The target is a UPF0033 domain-containing protein from a Gammaproteobacteria bacterium.

Target sequence: MVNKYLNATNLVCPLPLLKTKLSLSGLKSGEILEVTATDPTSWDDFASYAKISGNKLLNAVKLEDIFVYTIEKK

Starting nanobody, numbered sequentially along the chain: QVQLVESGGRLVQTGGSLRLSCAASGDVDSIVIVGWFRQAPGKEREFVAAIVRRSGLTYYADSVAGRFTISRDNAKNTVALQMNSLKPEDTAIYYCAAYVSLPSGGTEEYWGQGTQVTVSS

In silico complex, binder last:
């Protein structure tokens, strides 16, 4: 179940991740954020962010320049 | 397991319009992205348009932007491709694809059998 959606398309580093951090700050532990981005640098950025922050990257799917991330707030 | 069936392909005149449909069945809740691809004779399969199932966000190849519209109806588990201002170069077999999240963290992709679109000059 997704609790919040973030449209980060047509944004470039560092904006997709910054907006993701802001969206997650408004969520309770265990709540789920789905983020859509078009910047290919987000692929490594989101993986690194999840590892460092403790938020769980439950899924990452890409097709062309569309990247969809599912993140569980710690 | 996801099954996809495309429909709506036919012969149309240059400048005409056509609407394709992709019906999904099986584990449809696992679908993250649905895309349309096309393959013309003698060419590699190319991306046309995609939609994120839950958010409804869309993305288009430059060659179809402004002419094609992808949409979804989650209640019916269908995705449509509205094709306007058709050109002979749009002639192709059109395929629907679903990109599915796995519990293990990987992804799988499922493909339909294709529907033929022919645009006459």
């Amino acid at each position: 179940m997704v609790n919040k959606y973030l449209n980060a398309t047509n944004l470039v580093c560092p904006l997709p991740l910054l907006k993701t951090k802001l969206s997650l700050s408004g969520l309770k532990s265990g709540e789920i954020l789905e983020v859509t981005a078009t910047d290919p640098t987000s692929w490594d950025d989101f993986a690194s962010y999840a590892k460092i922050s403790g938020n769980k990257l439950l899924n990452a799917v890409k097709l062309e320049d569309i990247f969809v991330y599912t993140i569980e707030k710690k | 397991q996801v099954q996809l069936v495309e429909s709506g392909g036919r012969l149309v005149q240059t400048g005409g319009s056509l609407r394709l449909s992709c019906a999904a069945s099986g584990d449809v809740d696992s679908i993250v992205i649905v895309g349309w691809f096309r393959q013309a004779p003698g060419k590699e399969r190319e991306f046309v348009a995609a939609i994120v199932r839950r958010s409804g966000l869309t993305y288009y190849a430059d060659s179809v932007a402004g002419r094609f519209t992808i949409s979804r109806d989650n209640a019916k588990n269908t995705v449509a491709l509205q094709m306007n201002s058709l050109k002979p170069e749009d002639t192709a077999i059109y395929y629907c694809a679903a990109y599915v999240s796995l519990p293990s963290g990987g992804t799988e992709e499922y493909w339909g059998q294709g529907t033929q679109v022919t645009v006459s000059s």

Every structure and every verdict on binding here comes from computation, not measurement.

## Step 1: Gly35→Asn

The Gly35→Asn variant is predicted to bind the target far worse than the starting design. Gly35, in the binder's CDR1, only grazes the target's Leu63. Asn presses against that leucine, while the binder's framework residue Phe37 loses touch with it. The new side chain probably takes up room that Leu63 needs.

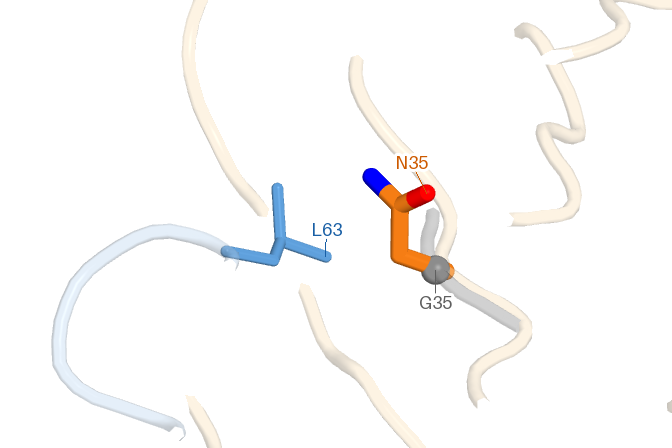
Gly35→Asn beside the target's Leu63, with the old side chain in gray, the new one in orange and target residues in blue. The close-ups each come from a single predicted structure, whose polar contacts are dashed; the discussion ignores those that don't recur across predictions.

## Step 2: Ile33→Thr

Ile33→Thr weakens predicted binding. In CDR1, Ile33 lies across the target's Val61, Leu63 and Val68. Thr keeps only Leu63, which also picks up the binder's Ala50. A polar hydroxyl is likely a poor match for this greasy patch.

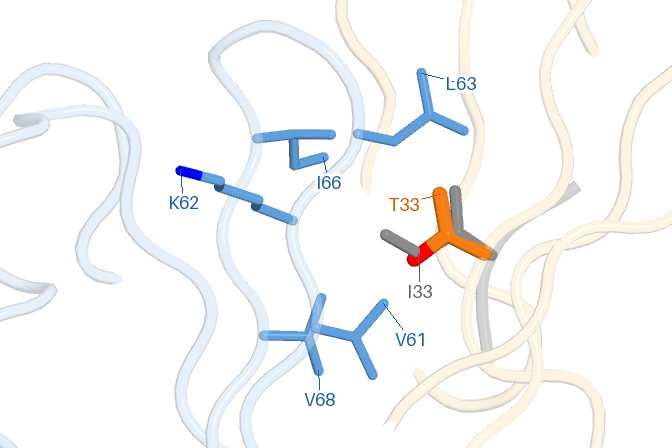
Ile33→Thr with the target's Val61, Leu63 and Val68.

## Step 3: Tyr59→Glu

With Tyr59→Glu, computed affinity falls below the running best. This CDR2 tyrosine rests on the target's Asp65 and Ile66 and hydrogen-bonds to Asp65. Glu retains only Ile66. Trading the ring for an acid near another acid may be unhelpful, at least in this version of the binder.

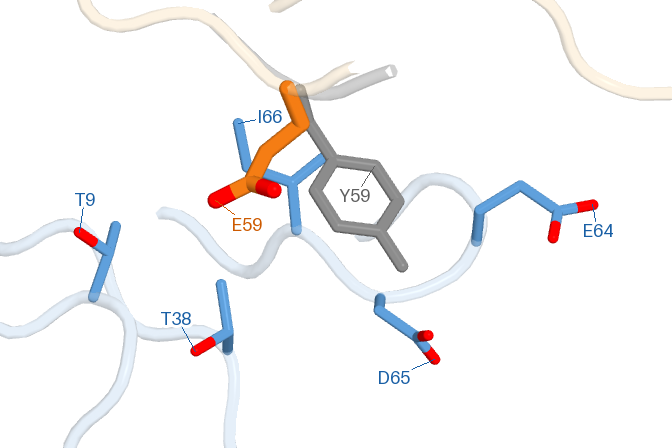
Tyr59→Glu with the target's Asp65 and Ile66.

## Step 4: Tyr99→Asp

The model suggests that Tyr99→Asp leaves affinity lower than before. Both side chains reach from CDR3 to the target's Leu63, but with Asp, the binder's Phe47 leaves Leu63 and its Tyr59 loses the hydrogen bond to Asp65. Holding a charge against a leucine is plausibly the problem.

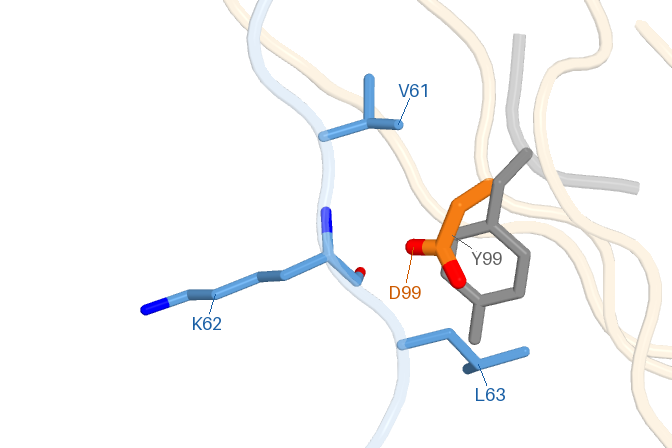
Tyr99→Asp with the target's Val61, Lys62 and Leu63.

## Step 5: Arg54→Phe

The modeled complex suggests that Arg54→Phe loosens binding. Arg54, in CDR2, touches the target's Val2 and Tyr5 and forms a salt bridge with Glu34. Phe touches all three and adds a backbone hydrogen bond to Tyr5, but these gains apparently cannot replace the charge pair.

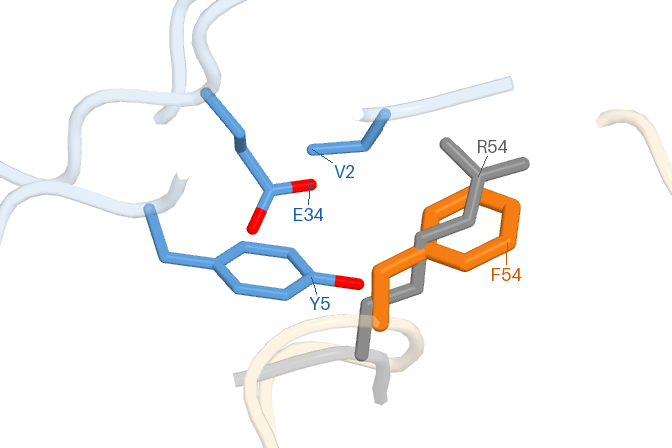
Arg54→Phe with the target's Val2, Tyr5 and Glu34.

## Step 6: Ser101→Ala

With Ser101→Ala, the binder is expected to bind more readily, and this becomes the running best. Either residue sits in CDR3 against the target's Asn59, so the contacts don't explain the gain. The binder's Tyr59 even loses its hydrogen bond to Asp65, which suggests that bond is dispensable.

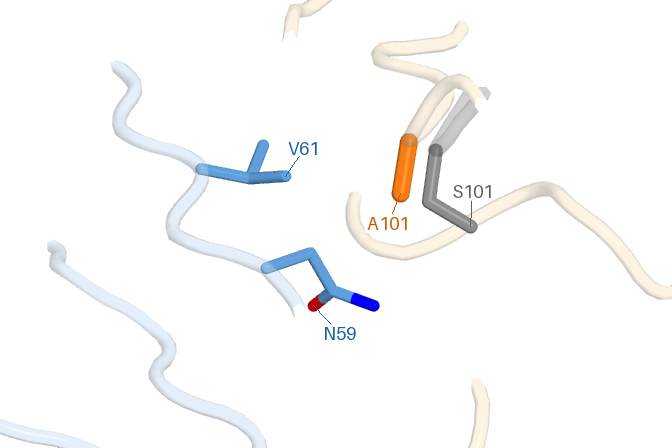
Ser101→Ala with the target's Asn59 and Val61.

## Step 7: Arg54→Trp + Ser55→Val

The Arg54→Trp + Ser55→Val variant is predicted to bind far worse than the running best. It removes the salt bridge to the target's Glu34 and enlarges the neighboring CDR2 serine, which lay against the target's Tyr5. No reliable binding arrangement emerges, so the new contacts are unknown and neither mutation can be singled out.

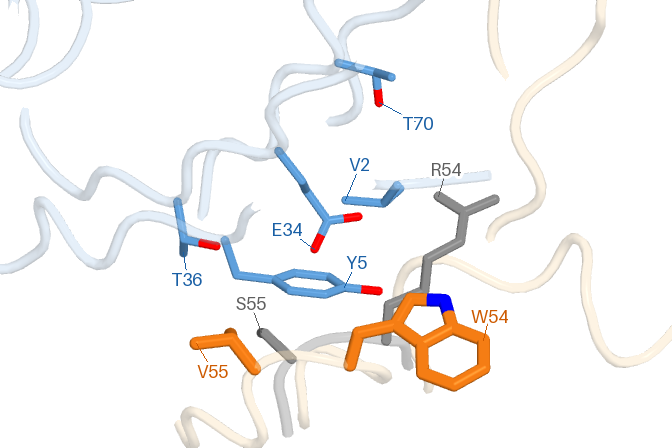
Arg54→Trp + Ser55→Val with the target's Val2, Tyr5, Glu34 and Thr36.

## Step 8: Ser55→Ile

Ser55→Ile sharply weakens predicted binding. Ile keeps the target's Tyr5 and reaches Thr36, but the binder's Leu57 loses both Asn7 and Thr36, and its Ile33 loses Lys62. New contacts from the binder's Tyr59 to Glu64 and Asp65 don't compensate. The larger side chain seems to disturb how CDR2 sits on the target's strands.

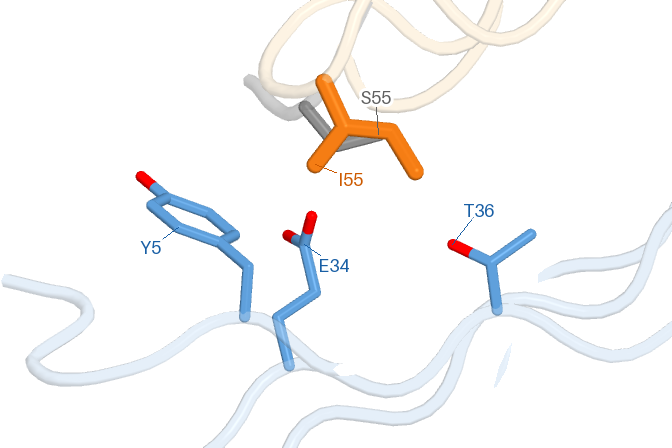
Ser55→Ile with the target's Tyr5, Glu34 and Thr36.

## Step 9: Tyr99→Val

Tyr99→Val improves computed affinity over the running best and is carried forward alongside Ala101. Where Tyr touched only the target's Leu63, Val touches Val61 too, although the binder's Phe47 gives up Leu63. A compact, nonpolar side chain appears to fit this pair better than a ring or a charge.

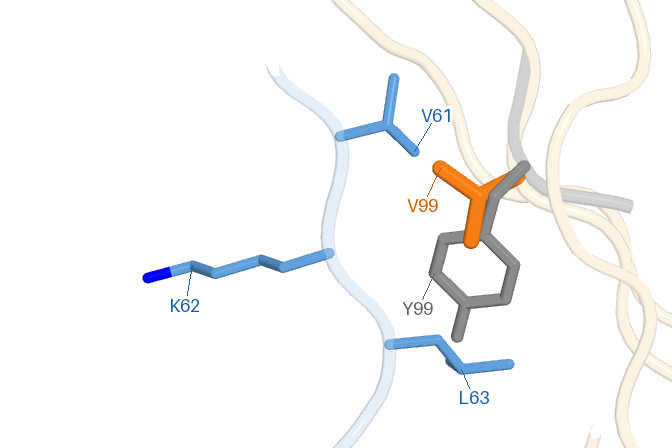
Tyr99→Val with the target's Val61, Lys62 and Leu63.

## Step 10: Ser55→Tyr

The model suggests that Ser55→Tyr lowers affinity. The ring adds the target's Asn7 to the existing Tyr5 contact, but the binder's Ile33 and Val52 both come away from the target's Ile66. As with Ile, extra bulk here seems to buy a local contact at the expense of others.

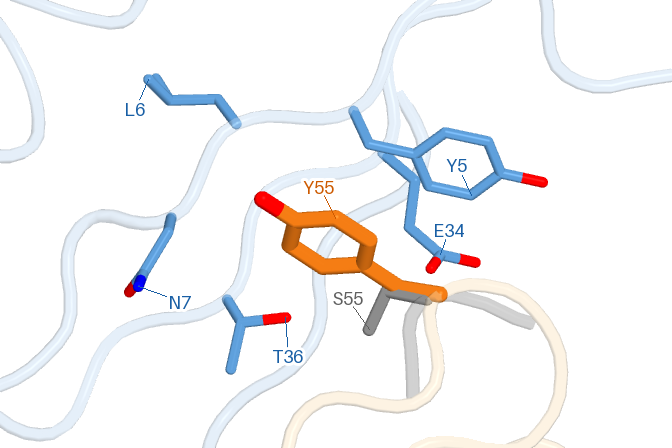
Ser55→Tyr with the target's Tyr5 and Asn7.

## Step 11: Thr107→Ser + Glu109→Lys

The modeled complex suggests that Thr107→Ser + Glu109→Lys tightens binding, and both CDR3 mutations join the running best. Ser keeps Thr's contact with the target's Val61. Lys settles against the target's Leu63, which Glu hardly reached, perhaps using the nonpolar stretch of its side chain. Since they arrive together, neither can claim the gain alone.

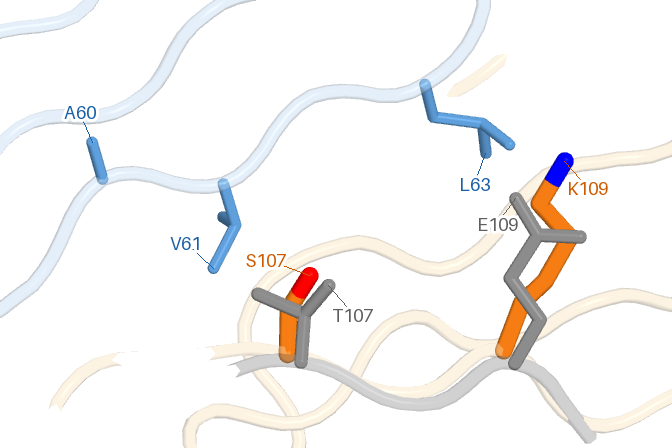
Thr107→Ser + Glu109→Lys with the target's Ala60, Val61 and Leu63.

## Step 12: Ile33→Val + Tyr59→Glu

With Ile33→Val + Tyr59→Glu, the binder is expected to bind about as before, and the running best stays. Ile33 by now spans the target's Val61, Lys62, Leu63, Ile66 and Val68, while Val touches only Leu63. Glu59 keeps the target's Thr38 and Ile66 but drops Asp65.

The contacts don't explain why these losses are tolerated, especially as Glu59 alone was a setback in step 3. Val does stay nonpolar, unlike the earlier Thr, but the rest of the binder has also changed.

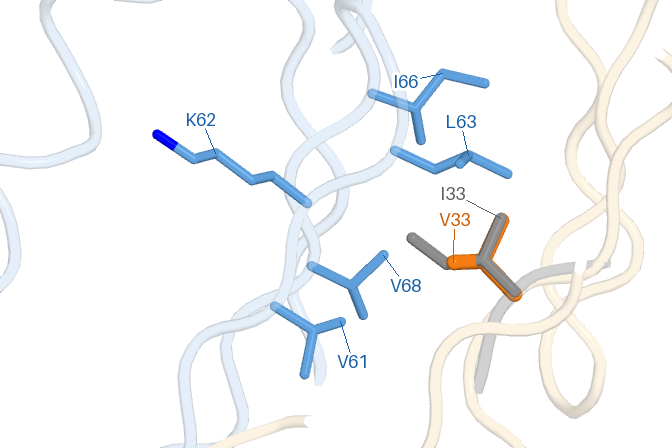
Ile33→Val with the target's Val61, Lys62, Leu63, Ile66 and Val68.

## Step 13: Arg54→Tyr + Ser107→Pro

The Arg54→Tyr + Ser107→Pro variant is predicted to bind worse. Tyr keeps the target's Tyr5 but loses Val2 and the Glu34 salt bridge. Pro still touches the target's Val61, and the binder's Tyr59 regains its hydrogen bond to Asp65. The missing charge pair would fit step 5, though the proline may also contribute.

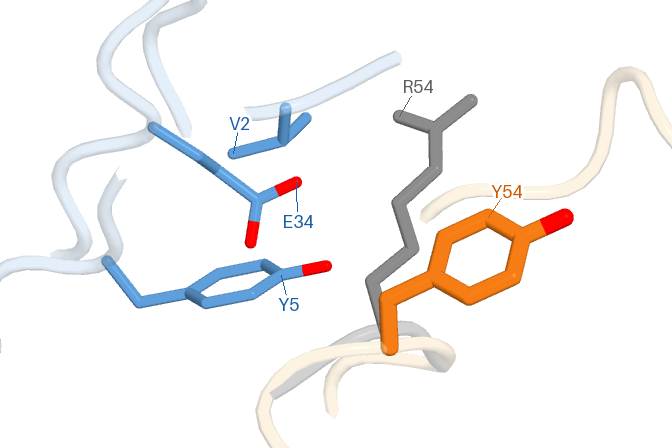
Arg54→Tyr with the target's Val2, Tyr5 and Glu34.

## Step 14: Ala101→Val

Ala101→Val leaves predicted binding essentially unchanged, so Ala stays. Val meets the target's Asn59 just as Ala does and finds no new partner. Both lack the original serine's hydroxyl, hinting that a small nonpolar group is what suits this spot.

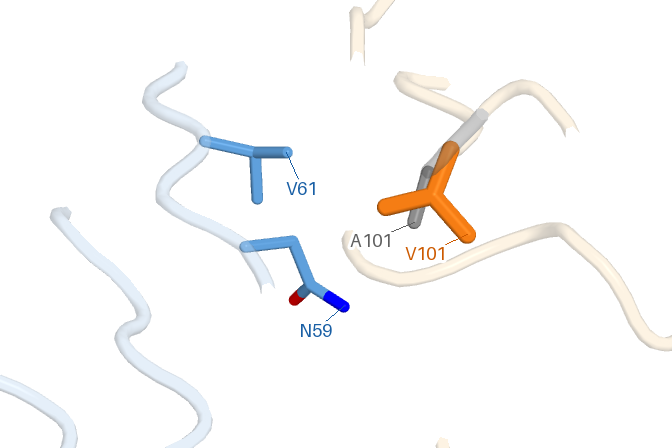
Ala101→Val with the target's Asn59 and Val61.

## Step 15: Val99→Tyr

Reverting with Val99→Tyr reduces computed affinity. Position 99 loses the target's Val61, and the binder's Lys109 loses Leu63. The binder's Phe47 and Ala50 move onto Leu63 and its Arg54 lies closer against Glu34, without making up the difference. This supports the reading of step 9.

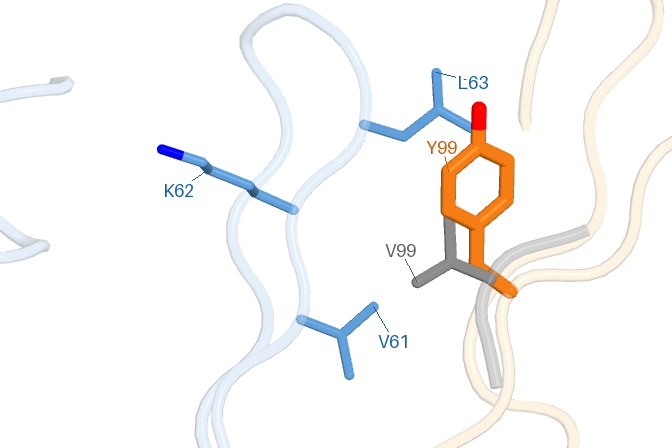
Val99→Tyr with the target's Val61, Lys62 and Leu63.

## Step 16: Ala50→Pro

The model suggests that Ala50→Pro leaves affinity about where it was, and Ala is retained. This CDR2 alanine only brushes the target's Leu63 and Ile66. Pro makes fuller contact with Ile66, and the binder's Phe37 gains Glu64, but these additions seem to matter little.

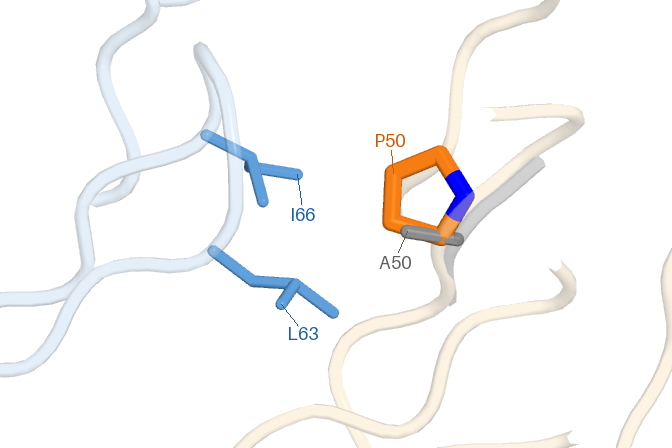
Ala50→Pro with the target's Leu63 and Ile66.

## Step 17: Gly35→Tyr

The modeled complex suggests that Gly35→Tyr greatly loosens binding. Tyr lies against the target's Leu63 and hydrogen-bonds to its backbone, while the binder's Phe37 and Phe47 gain Glu64 and Ile66, respectively. However, the binder's Ile33 loses Val61, Lys62 and Leu63. As with Asn, filling the space left by glycine probably crowds the interface.

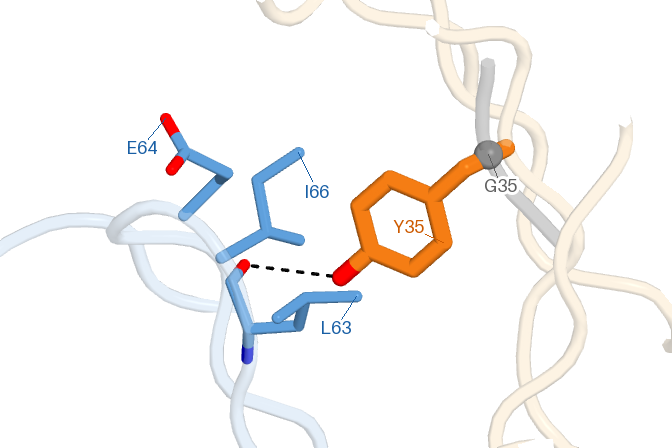
Gly35→Tyr with the target's Leu63, Glu64 and Ile66.

## Step 18: Leu57→Pro + Val99→Phe

With Leu57→Pro + Val99→Phe, the binder is expected to bind less readily. Pro preserves Leu's CDR2 contacts with the target's Asn7 and Thr36, and the binder's Tyr59 swaps Thr38 for Glu64. Phe behaves much like Tyr in step 15: it misses the target's Val61, while the binder's Phe47 and Ala50 replace Lys109 on Leu63. That makes the ring a likely cause, though the proline's effect is not isolated.

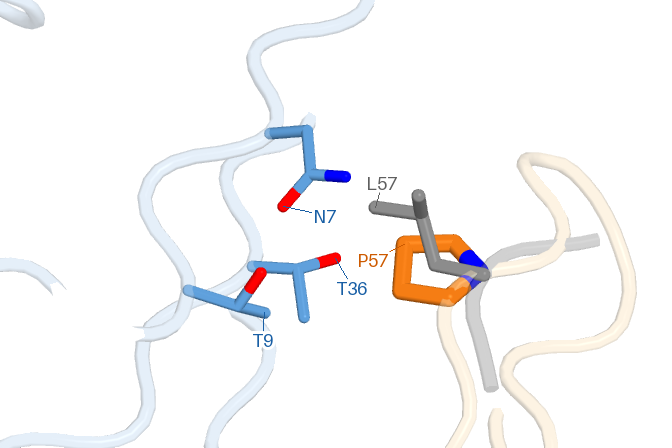
Leu57→Pro with the target's Asn7, Thr9 and Thr36.

## The overall best

The best design carries Tyr99→Val + Ser101→Ala + Thr107→Ser + Glu109→Lys, all in CDR3. It is predicted to bind far better than the start, with a confidently modeled interface.

Final sequence: QVQLVESGGRLVQTGGSLRLSCAASGDVDSIVIVGWFRQAPGKEREFVAAIVRRSGLTYYADSVAGRFTISRDNAKNTVALQMNSLKPEDTAIYYCAAVVALPSGGSEKYWGQGTQVTVSS

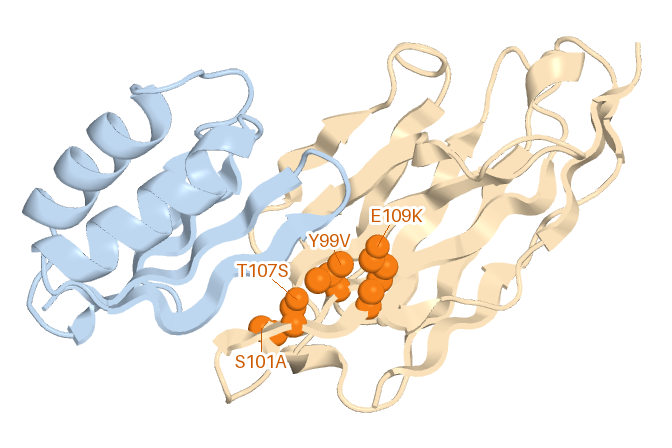
The final complex, with the target in pale blue, the binder in pale orange and side chains that differ from the start as orange spheres.

## What this target wants

The predictions favor nonpolar cover for the target's Val61, Leu63, Ile66 and Val68, supplied by the binder's Val32, Ile33, Phe37, Val52 and Val99. Position 33 does best kept hydrophobic, and position 99 prefers compact Val to a ring or an acid. Nearby, they favor Ala or Val at 101 against the target's Asn59, and Ser107 with Lys109 as a pair against Val61 and Leu63.

In CDR2, the predictions favor Arg54 for its salt bridge to the target's Glu34, with a small Ser55 against Tyr5. The binder's Leu57 covers Asn7 and Thr36, and its Tyr59 covers Thr38, Asp65 and Ile66, though Tyr59's hydrogen bond appears optional.

The changes to avoid, by these predictions, are an aromatic in place of Arg54, bulk at position 55 and a side chain in place of Gly35. At the last two positions, added contacts come with losses elsewhere and weaker modeled binding.